# Side-chain changes in a nanobody against a NifU C-terminal domain protein

The starting design was a nanobody (VHH) set against a mostly helical face of its target, a NIF system FeS cluster assembly NifU C-terminal domain-containing protein. All structures and binding effects described here were computed, and none was measured.

Target sequence: MEKKVEAALAQIRPILQRDGGDIELVKITEDNVVQVRLKGHCAGCPGARMTLSNIVQQVLMSSIPEVKGVEAVD

Starting nanobody: EVQLVESGGRLVRTGGSLRLSCAASGSVSSISFAGWFRQAPGKEREVVALINSDGDDTWHADFVKGRFTISRDNAKNTVYLQMNSLKPEDTAVYYCAALDSGLRIEYWGQGTQVTVSS

Modelled complex:
Amino acid sequence: MEKKVEAALAQIRPILQRDGGDIELVKITEDNVVQVRLKGHCAGCPGARMTLSNIVQQVLMSSIPEVKGVEAVD
Amino acid sequence: EVQLVESGGRLVRTGGSLRLSCAASGSVSSISFAGWFRQAPGKEREVVALINSDGDDTWHADFVKGRFTISRDNAKNTVYLQMNSLKPEDTAVYYCAALDSGLRIEYWGQGTQVTVSS
Repeated sequence: MEKKVEAALAQIRPILQRDGGDIELVKITEDNVVQVRLKGHCAGCPGARMTLSNIVQQVLMSSIPEVKGVEAVD
Repeated sequence: EVQLVESGGRLVRTGGSLRLSCAASGSVSSISFAGWFRQAPGKEREVVALINSDGDDTWHADFVKGRFTISRDNAKNTVYLQMNSLKPEDTAVYYCAALDSGLRIEYWGQGTQVTVSS
């Protein structure tokens, strides 16, 4: 599962990086919740953080059905 | 204040094509990261395609690869979704969403209905 999650994040990471953001995989919990860290512009804005976490969740779940959710962590 | 307005949704036959538009308006309108989403009746909303602020980087969901293309025209503050080889399972309300240039505020349109008949 971790390889698939990294591959999916790698597909969207350039989109974020062009706009001054970034995303890194922190860990995948035993409950299959993917924890990510948003960086740059994304890290300092609560509204953008929630929106990007929801988009990341939809991207992961569309290709990796085992993913139960996505959390942004500090 | 930014408002997003989707247009272009209509009834088409299987195999047909449509282009959806999402125009941003406001006194200082600049959309950065943007995307197209869809929701069919009784289903959860799903991401269709994403595009960065200058249009150089895009992502498309596997279920639309080769058929749909996201693009944008920043002179017009408009994001497009070109939809080719349409199938009945593409029937949904299509929404655009965007963040402002500071990646801070989420904007959603009201949706445009796409119906693909067999």

Numbering is sequential along each chain, with no antibody scheme applied. The nanobody's F33, F37, V47, L50, W59 and L99 covered a largely hydrophobic surface that included target I12, I15, L52, I55 and V59. CDR2 met the target's charged R18 and D19, while CDR3 reached target C45 and T51.

## S101R

The first variant put arginine in place of S101, a CDR3 residue with no steady hold on the target. The change was predicted to be tolerated, without gain, and the starting design stayed. R101 only grazed target D19 and H41, probably too loosely for its charge to help.

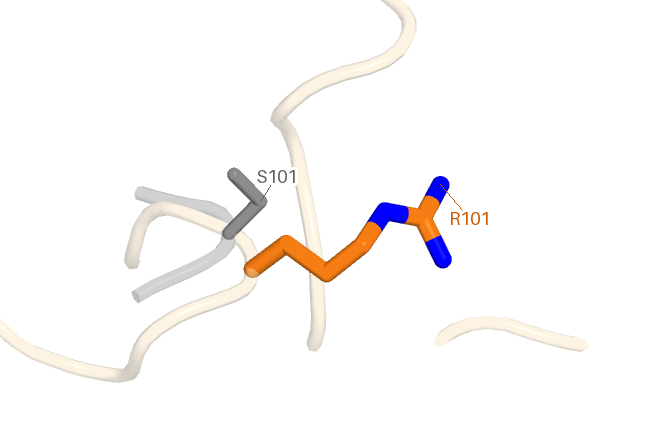
S101R, with the old side chain gray and the new one orange; target residues, blue in other close-ups, are too distant to appear. In every panel, a dashed line is a polar contact in that particular model; the text goes by what most predictions agree on, which may be fewer bonds.

## R104L/E106V

In CDR3, R104 had rested on target C45, and E106 had hydrogen-bonded to target T51. With both made hydrophobic, the modelled interaction got weaker, and the pair was dropped. No reliable pose emerged. Valine cannot form a side-chain hydrogen bond, a plausible cost, although either change could have been responsible.

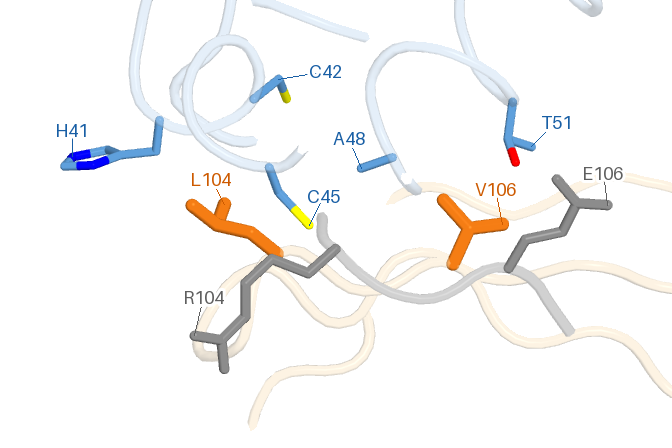
R104L/E106V with target H41, C42, C45, A48 and T51.

## F33P

Proline replaced CDR1's F33, which lay against target I15, L52 and I55 and made a backbone hydrogen bond to D19. The predicted effect was neutral, so F33 stayed. The pose shifted: P33 touched target D19 and binder L103 reached L16, while binder V47, D57 and L99 lost contact with target V59, I15 and T51, respectively. The contacts do not explain why these losses cost so little.

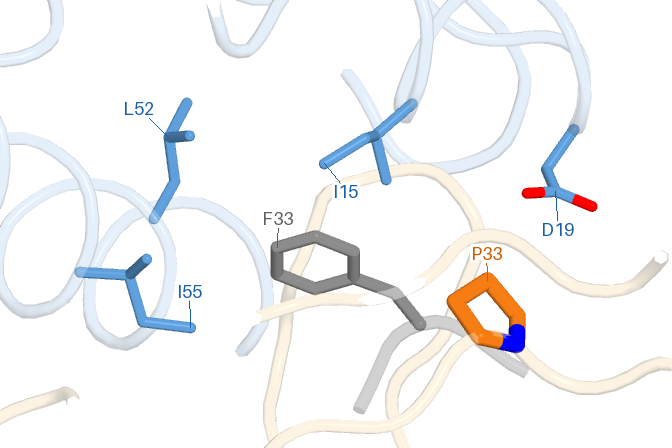
F33P with target I15, D19, L52 and I55.

## N52I/T58V

This variant changed N52 in CDR2, which sat against target I15 and R18, and T58, which brushed I15. It was predicted to bind worse and was set aside. Its placement was uncertain. Branched isoleucine may have fitted poorly at position 52, but its effect cannot be separated from the valine's.

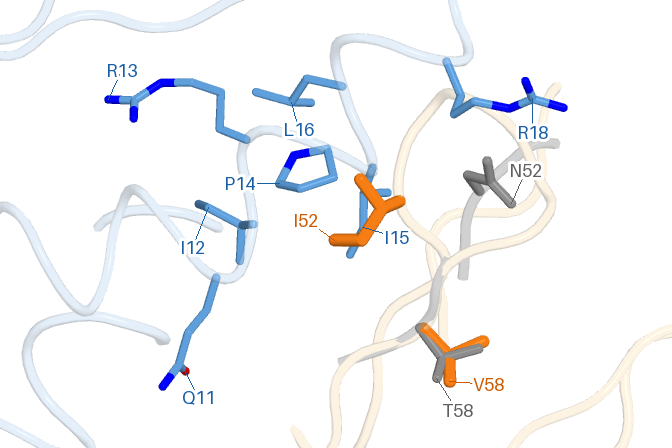
N52I/T58V laid onto the earlier pose, near target P14, I15 and R18.

## D57W

The nanobody's D57, lying against target P14 and I15, became tryptophan. The predicted effect was negative, and aspartate was retained. With no dependable pose, one can only infer that the large ring was hard to accommodate, even beside hydrophobic target residues.

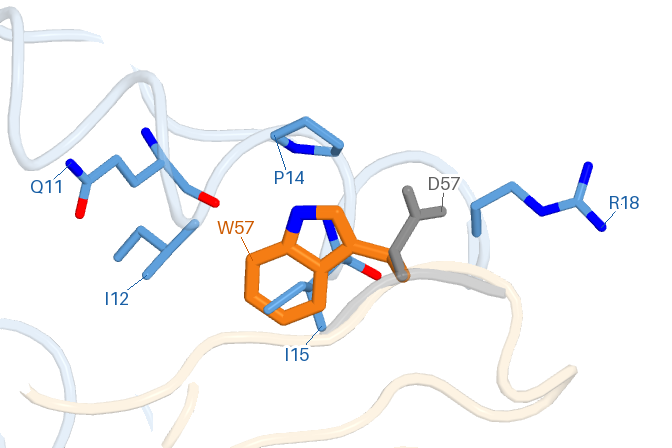
D57W laid onto the earlier pose, near target Q11, P14, I15 and R18.

## N52Q/S53N

Two CDR2 residues were enlarged: N52, beside target I15 and R18, and S53, hydrogen-bonded to target D19. The pair was predicted to be damaging and was not kept. The variant could not be placed with confidence. Both side chains remained polar, which suggests that size or hydrogen-bond geometry mattered here.

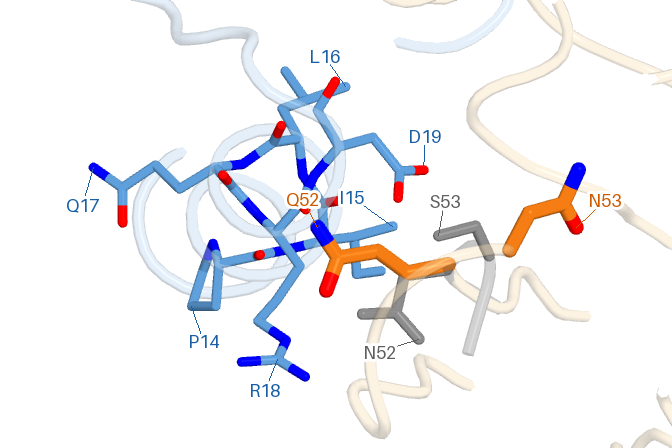
N52Q/S53N laid onto the earlier pose, near target I15, R18 and D19.

## D54Y/L103S

Binder D54 had formed a salt bridge with target R18, and binder L103 had touched target D19. Changing them to tyrosine and serine left predicted binding about level, and neither was carried forward. Y54 leaned on R18, while S103 had no lasting contact. An aromatic ring can lie favorably along arginine, perhaps offsetting the lost salt bridge.

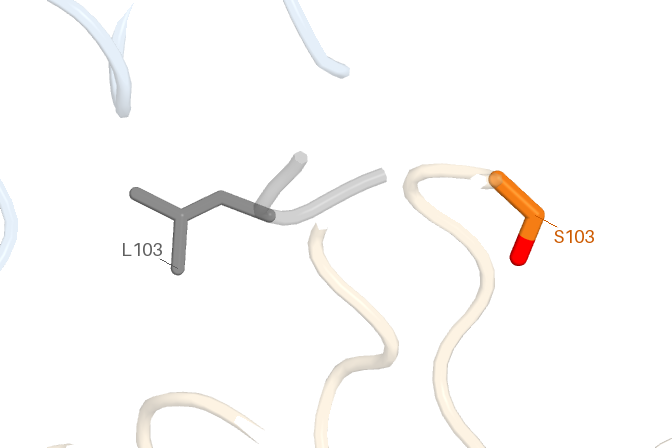
L103S, with the old binder laid onto the new pose and no target residue near enough to draw.

## L103F/E106L

In CDR3, L103, next to target D19, became phenylalanine, and E106, the partner of target T51, became leucine. The modelled interaction got weaker, leaving the start as the best design so far. No trustworthy pose was available. Losing the polar group at 106 may have hurt, as in R104L/E106V, but the phenylalanine's own effect was unresolved.

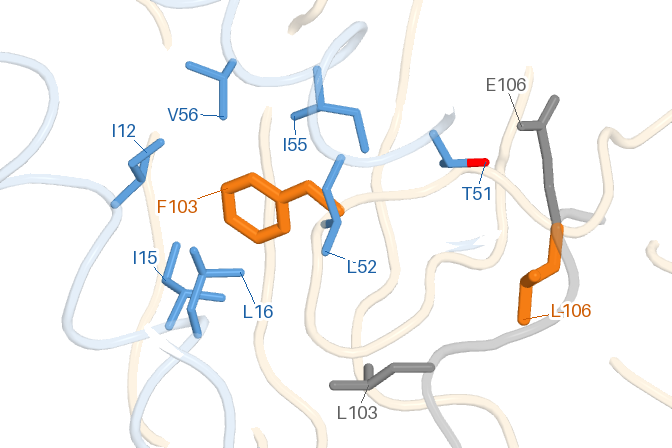
L103F/E106L laid onto the earlier pose, near target L16, T51, L52 and I55.

## N52S

Binder N52, against target I15 and R18, was shortened to serine. This was predicted to be advantageous, and the variant became the best design so far. S52 kept the same neighbors, binder F33 gained contact with target L16, and binder L103 left target D19. A smaller side chain may have let the loop settle more comfortably, consistent with the poorer predictions for the pairs containing isoleucine or glutamine here.

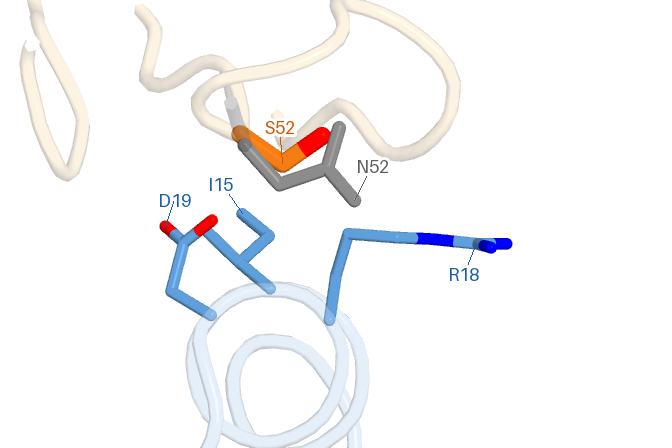
N52S with target I15, R18 and D19.

## E106T

In the N52S design, E106 touched target T51 without a hydrogen bond. Threonine in its place was predicted to be tolerated but no better, so glutamate remained. T106 hydrogen-bonded to T51, and binder V47 gained a backbone hydrogen bond to target Q58. A short polar residue apparently sufficed, with no need for a negative charge.

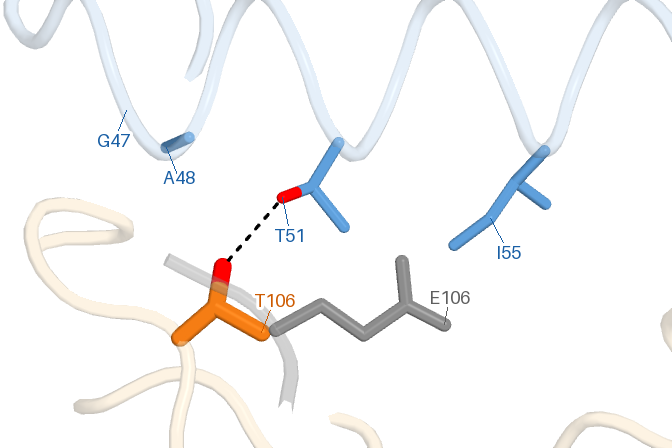
E106T with target G47, A48, T51 and I55.

## S52L/E106N

Leucine replaced binder S52, beside target I15 and R18, while asparagine replaced E106, beside target T51. The variant was predicted to bind far worse and was discarded. It had no convincing pose. Renewed bulk at 52 is a likely contributor, though the asparagine may also have hurt.

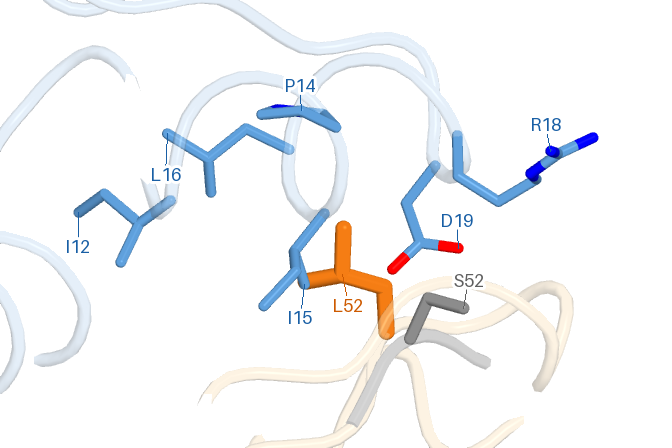
S52L laid onto the earlier pose, near target I15, R18 and D19.

## T58V/L99N

These changes affected binder T58, which skimmed target I15, and L99, which rested on target T51 and L52. The predicted effect was negative, and both were dropped. The new contacts were uncertain. A polar amide may have suited the surface around L52 poorly, but T58V had now appeared in two weaker variants and could share the blame.

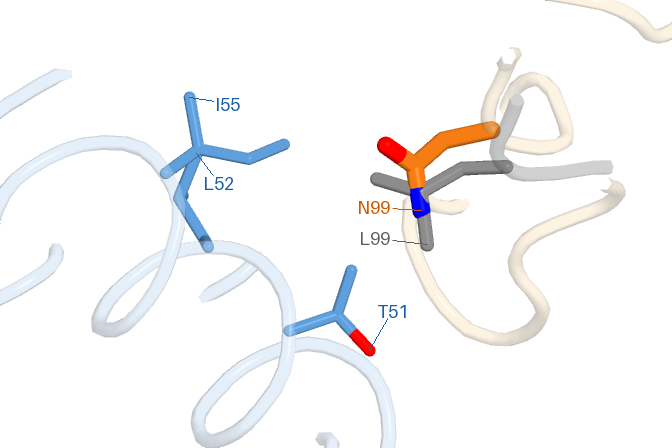
L99N with target T51, L52 and I55.

## S101R/L103F

Two earlier CDR3 changes were combined on the N52S design. There, S101 had no stable partner, while L103 touched target H41 and shared a backbone hydrogen bond with target A48. The modelled interaction got stronger, making this the best design so far.

R101 formed a salt bridge with target D19, and F103 nestled among target L16, D19, G21, H41, C42 and L52. Binder V47 also gained a backbone hydrogen bond to target Q58, and binder W59 reached target S62. Charge pairing and fuller packing could both have helped, since neither change was tested alone on this background. Their earlier results show how much a change can depend on its company.

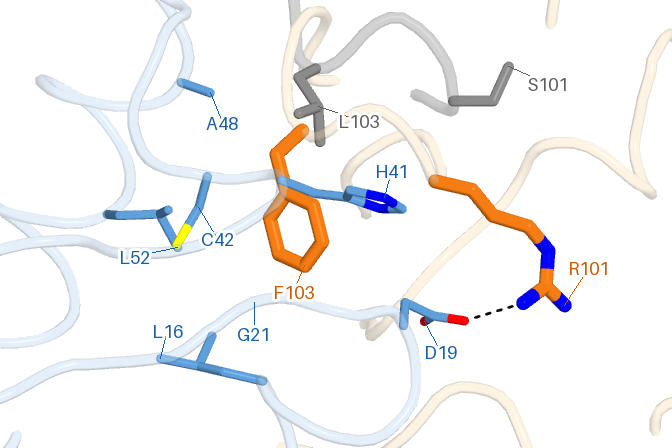
S101R/L103F with target L16, D19, G21, H41, C42 and L52.

## S32Y/W59L

Binder S32, hydrogen-bonded to target D19, became tyrosine. Leucine replaced W59, which hydrogen-bonded to target Q11 and covered I12, V59 and S62. The pair was predicted to be severely damaging and was not adopted. No pose could be trusted. Leucine lacks tryptophan's broad ring and hydrogen-bond donor, and tyrosine may have crowded D19; either could account for the decline.

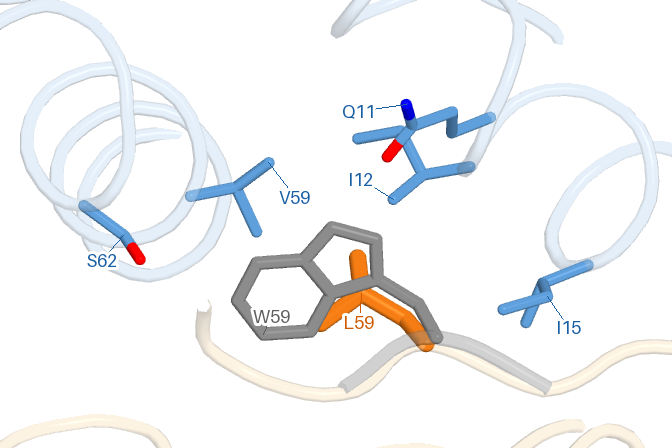
W59L laid onto the earlier pose, with target Q11, I12, I15, V59 and S62.

## F33P on the N52S/S101R/L103F design

Proline again replaced binder F33, which now contacted target I15, L16, L52 and I55. Predicted binding hardly moved, and phenylalanine was kept. P33 made only glancing contact with I15 and D19, binder F103 lost target L52, and framework R45 gained a backbone hydrogen bond to target Q58. On both backgrounds, the ring seemed less important than its contacts suggested.

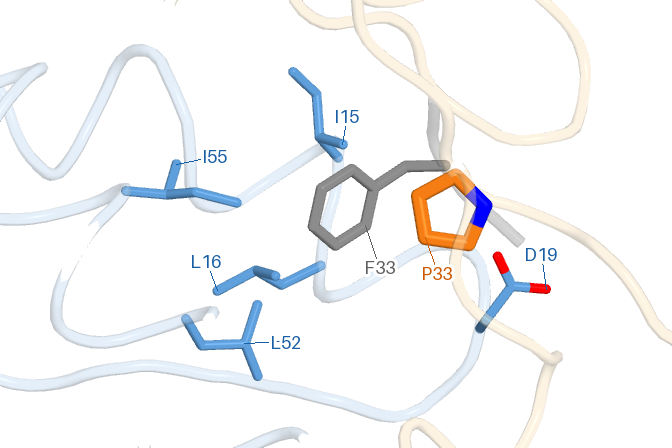
F33P with target I15, L16, D19, L52 and I55.

## S52N/E106L

Binder S52, against target I15 and R18, reverted to asparagine, and E106, again hydrogen-bonded to target T51, became leucine. The predicted effect was strongly negative, so neither change stayed. Although the pose was unresolved, the result fitted the earlier hints that 52 should be small and 106 polar.

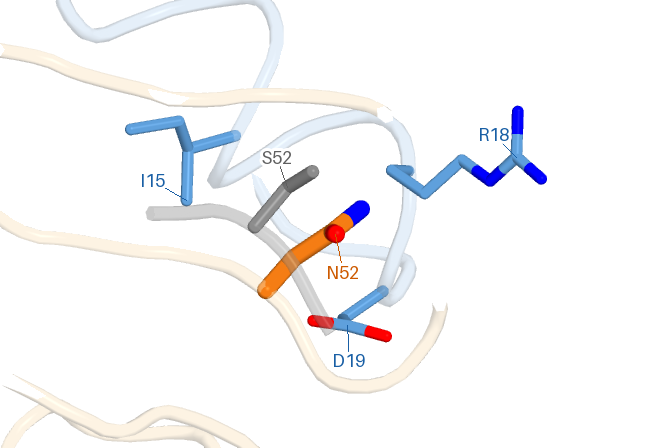
S52N with target I15, R18 and D19.

## S32G/R101K

Both changed binder residues had engaged target D19, S32 through a hydrogen bond and R101 through a salt bridge. The variant was predicted to bind better, and both changes were kept. G32 scarcely reached D19, K101 lay against it without a salt bridge, and binder F33 regained its backbone hydrogen bond to D19. Less crowding may have allowed that backbone to approach, but neither change can be credited alone.

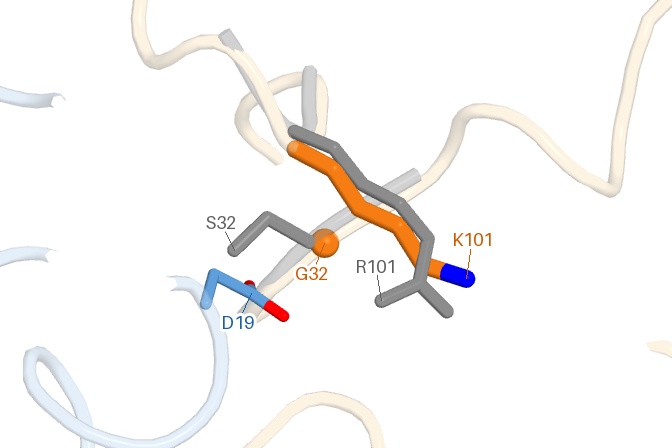
S32G/R101K with target D19.

## The final design and what the target favors

The best design overall carried S32G/N52S/S101K/L103F. It was predicted to bind far better than the start, with moderate confidence in the modelled interface.

Final nanobody: EVQLVESGGRLVRTGGSLRLSCAASGSVSSIGFAGWFRQAPGKEREVVALISSDGDDTWHADFVKGRFTISRDNAKNTVYLQMNSLKPEDTAVYYCAALDKGFRIEYWGQGTQVTVSS

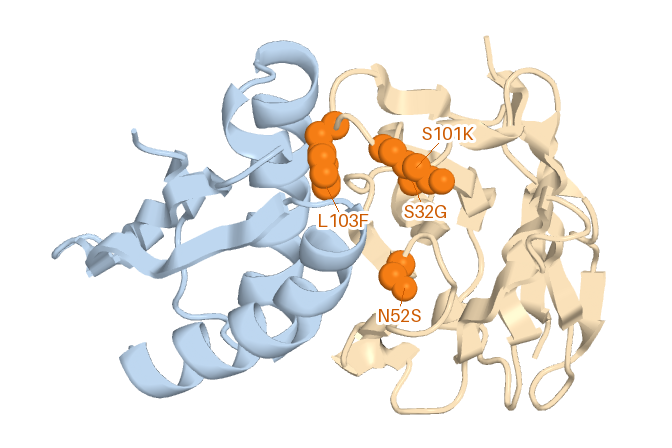
The final complex, with the target pale blue, the binder pale orange and the side chains that differ from the start as orange spheres.

The predictions favor hydrophobic cover for the target's helices: binder W59 over target I12 and V59, F37 and L50 on target I55, L99 on target L52, and aromatic F103 among target L16, H41 and C42. Binder F33 shares this surface, though proline was tolerated there, and the framework positions were never varied.

Around target I15, R18 and D19, they favor small binder residues, most clearly serine at 52, the only gain traced to a single change. Binder S53 and the G32/K101 pair suit target D19, D54 pairs with target R18, and glutamate or threonine at 106 suits target T51.

The predictions argue against bulk at binder positions 52 and 57. More tentatively, because these changes came in pairs, they also disfavor enlarging S32 or S53, shrinking W59, making L99 polar or making E106 hydrophobic.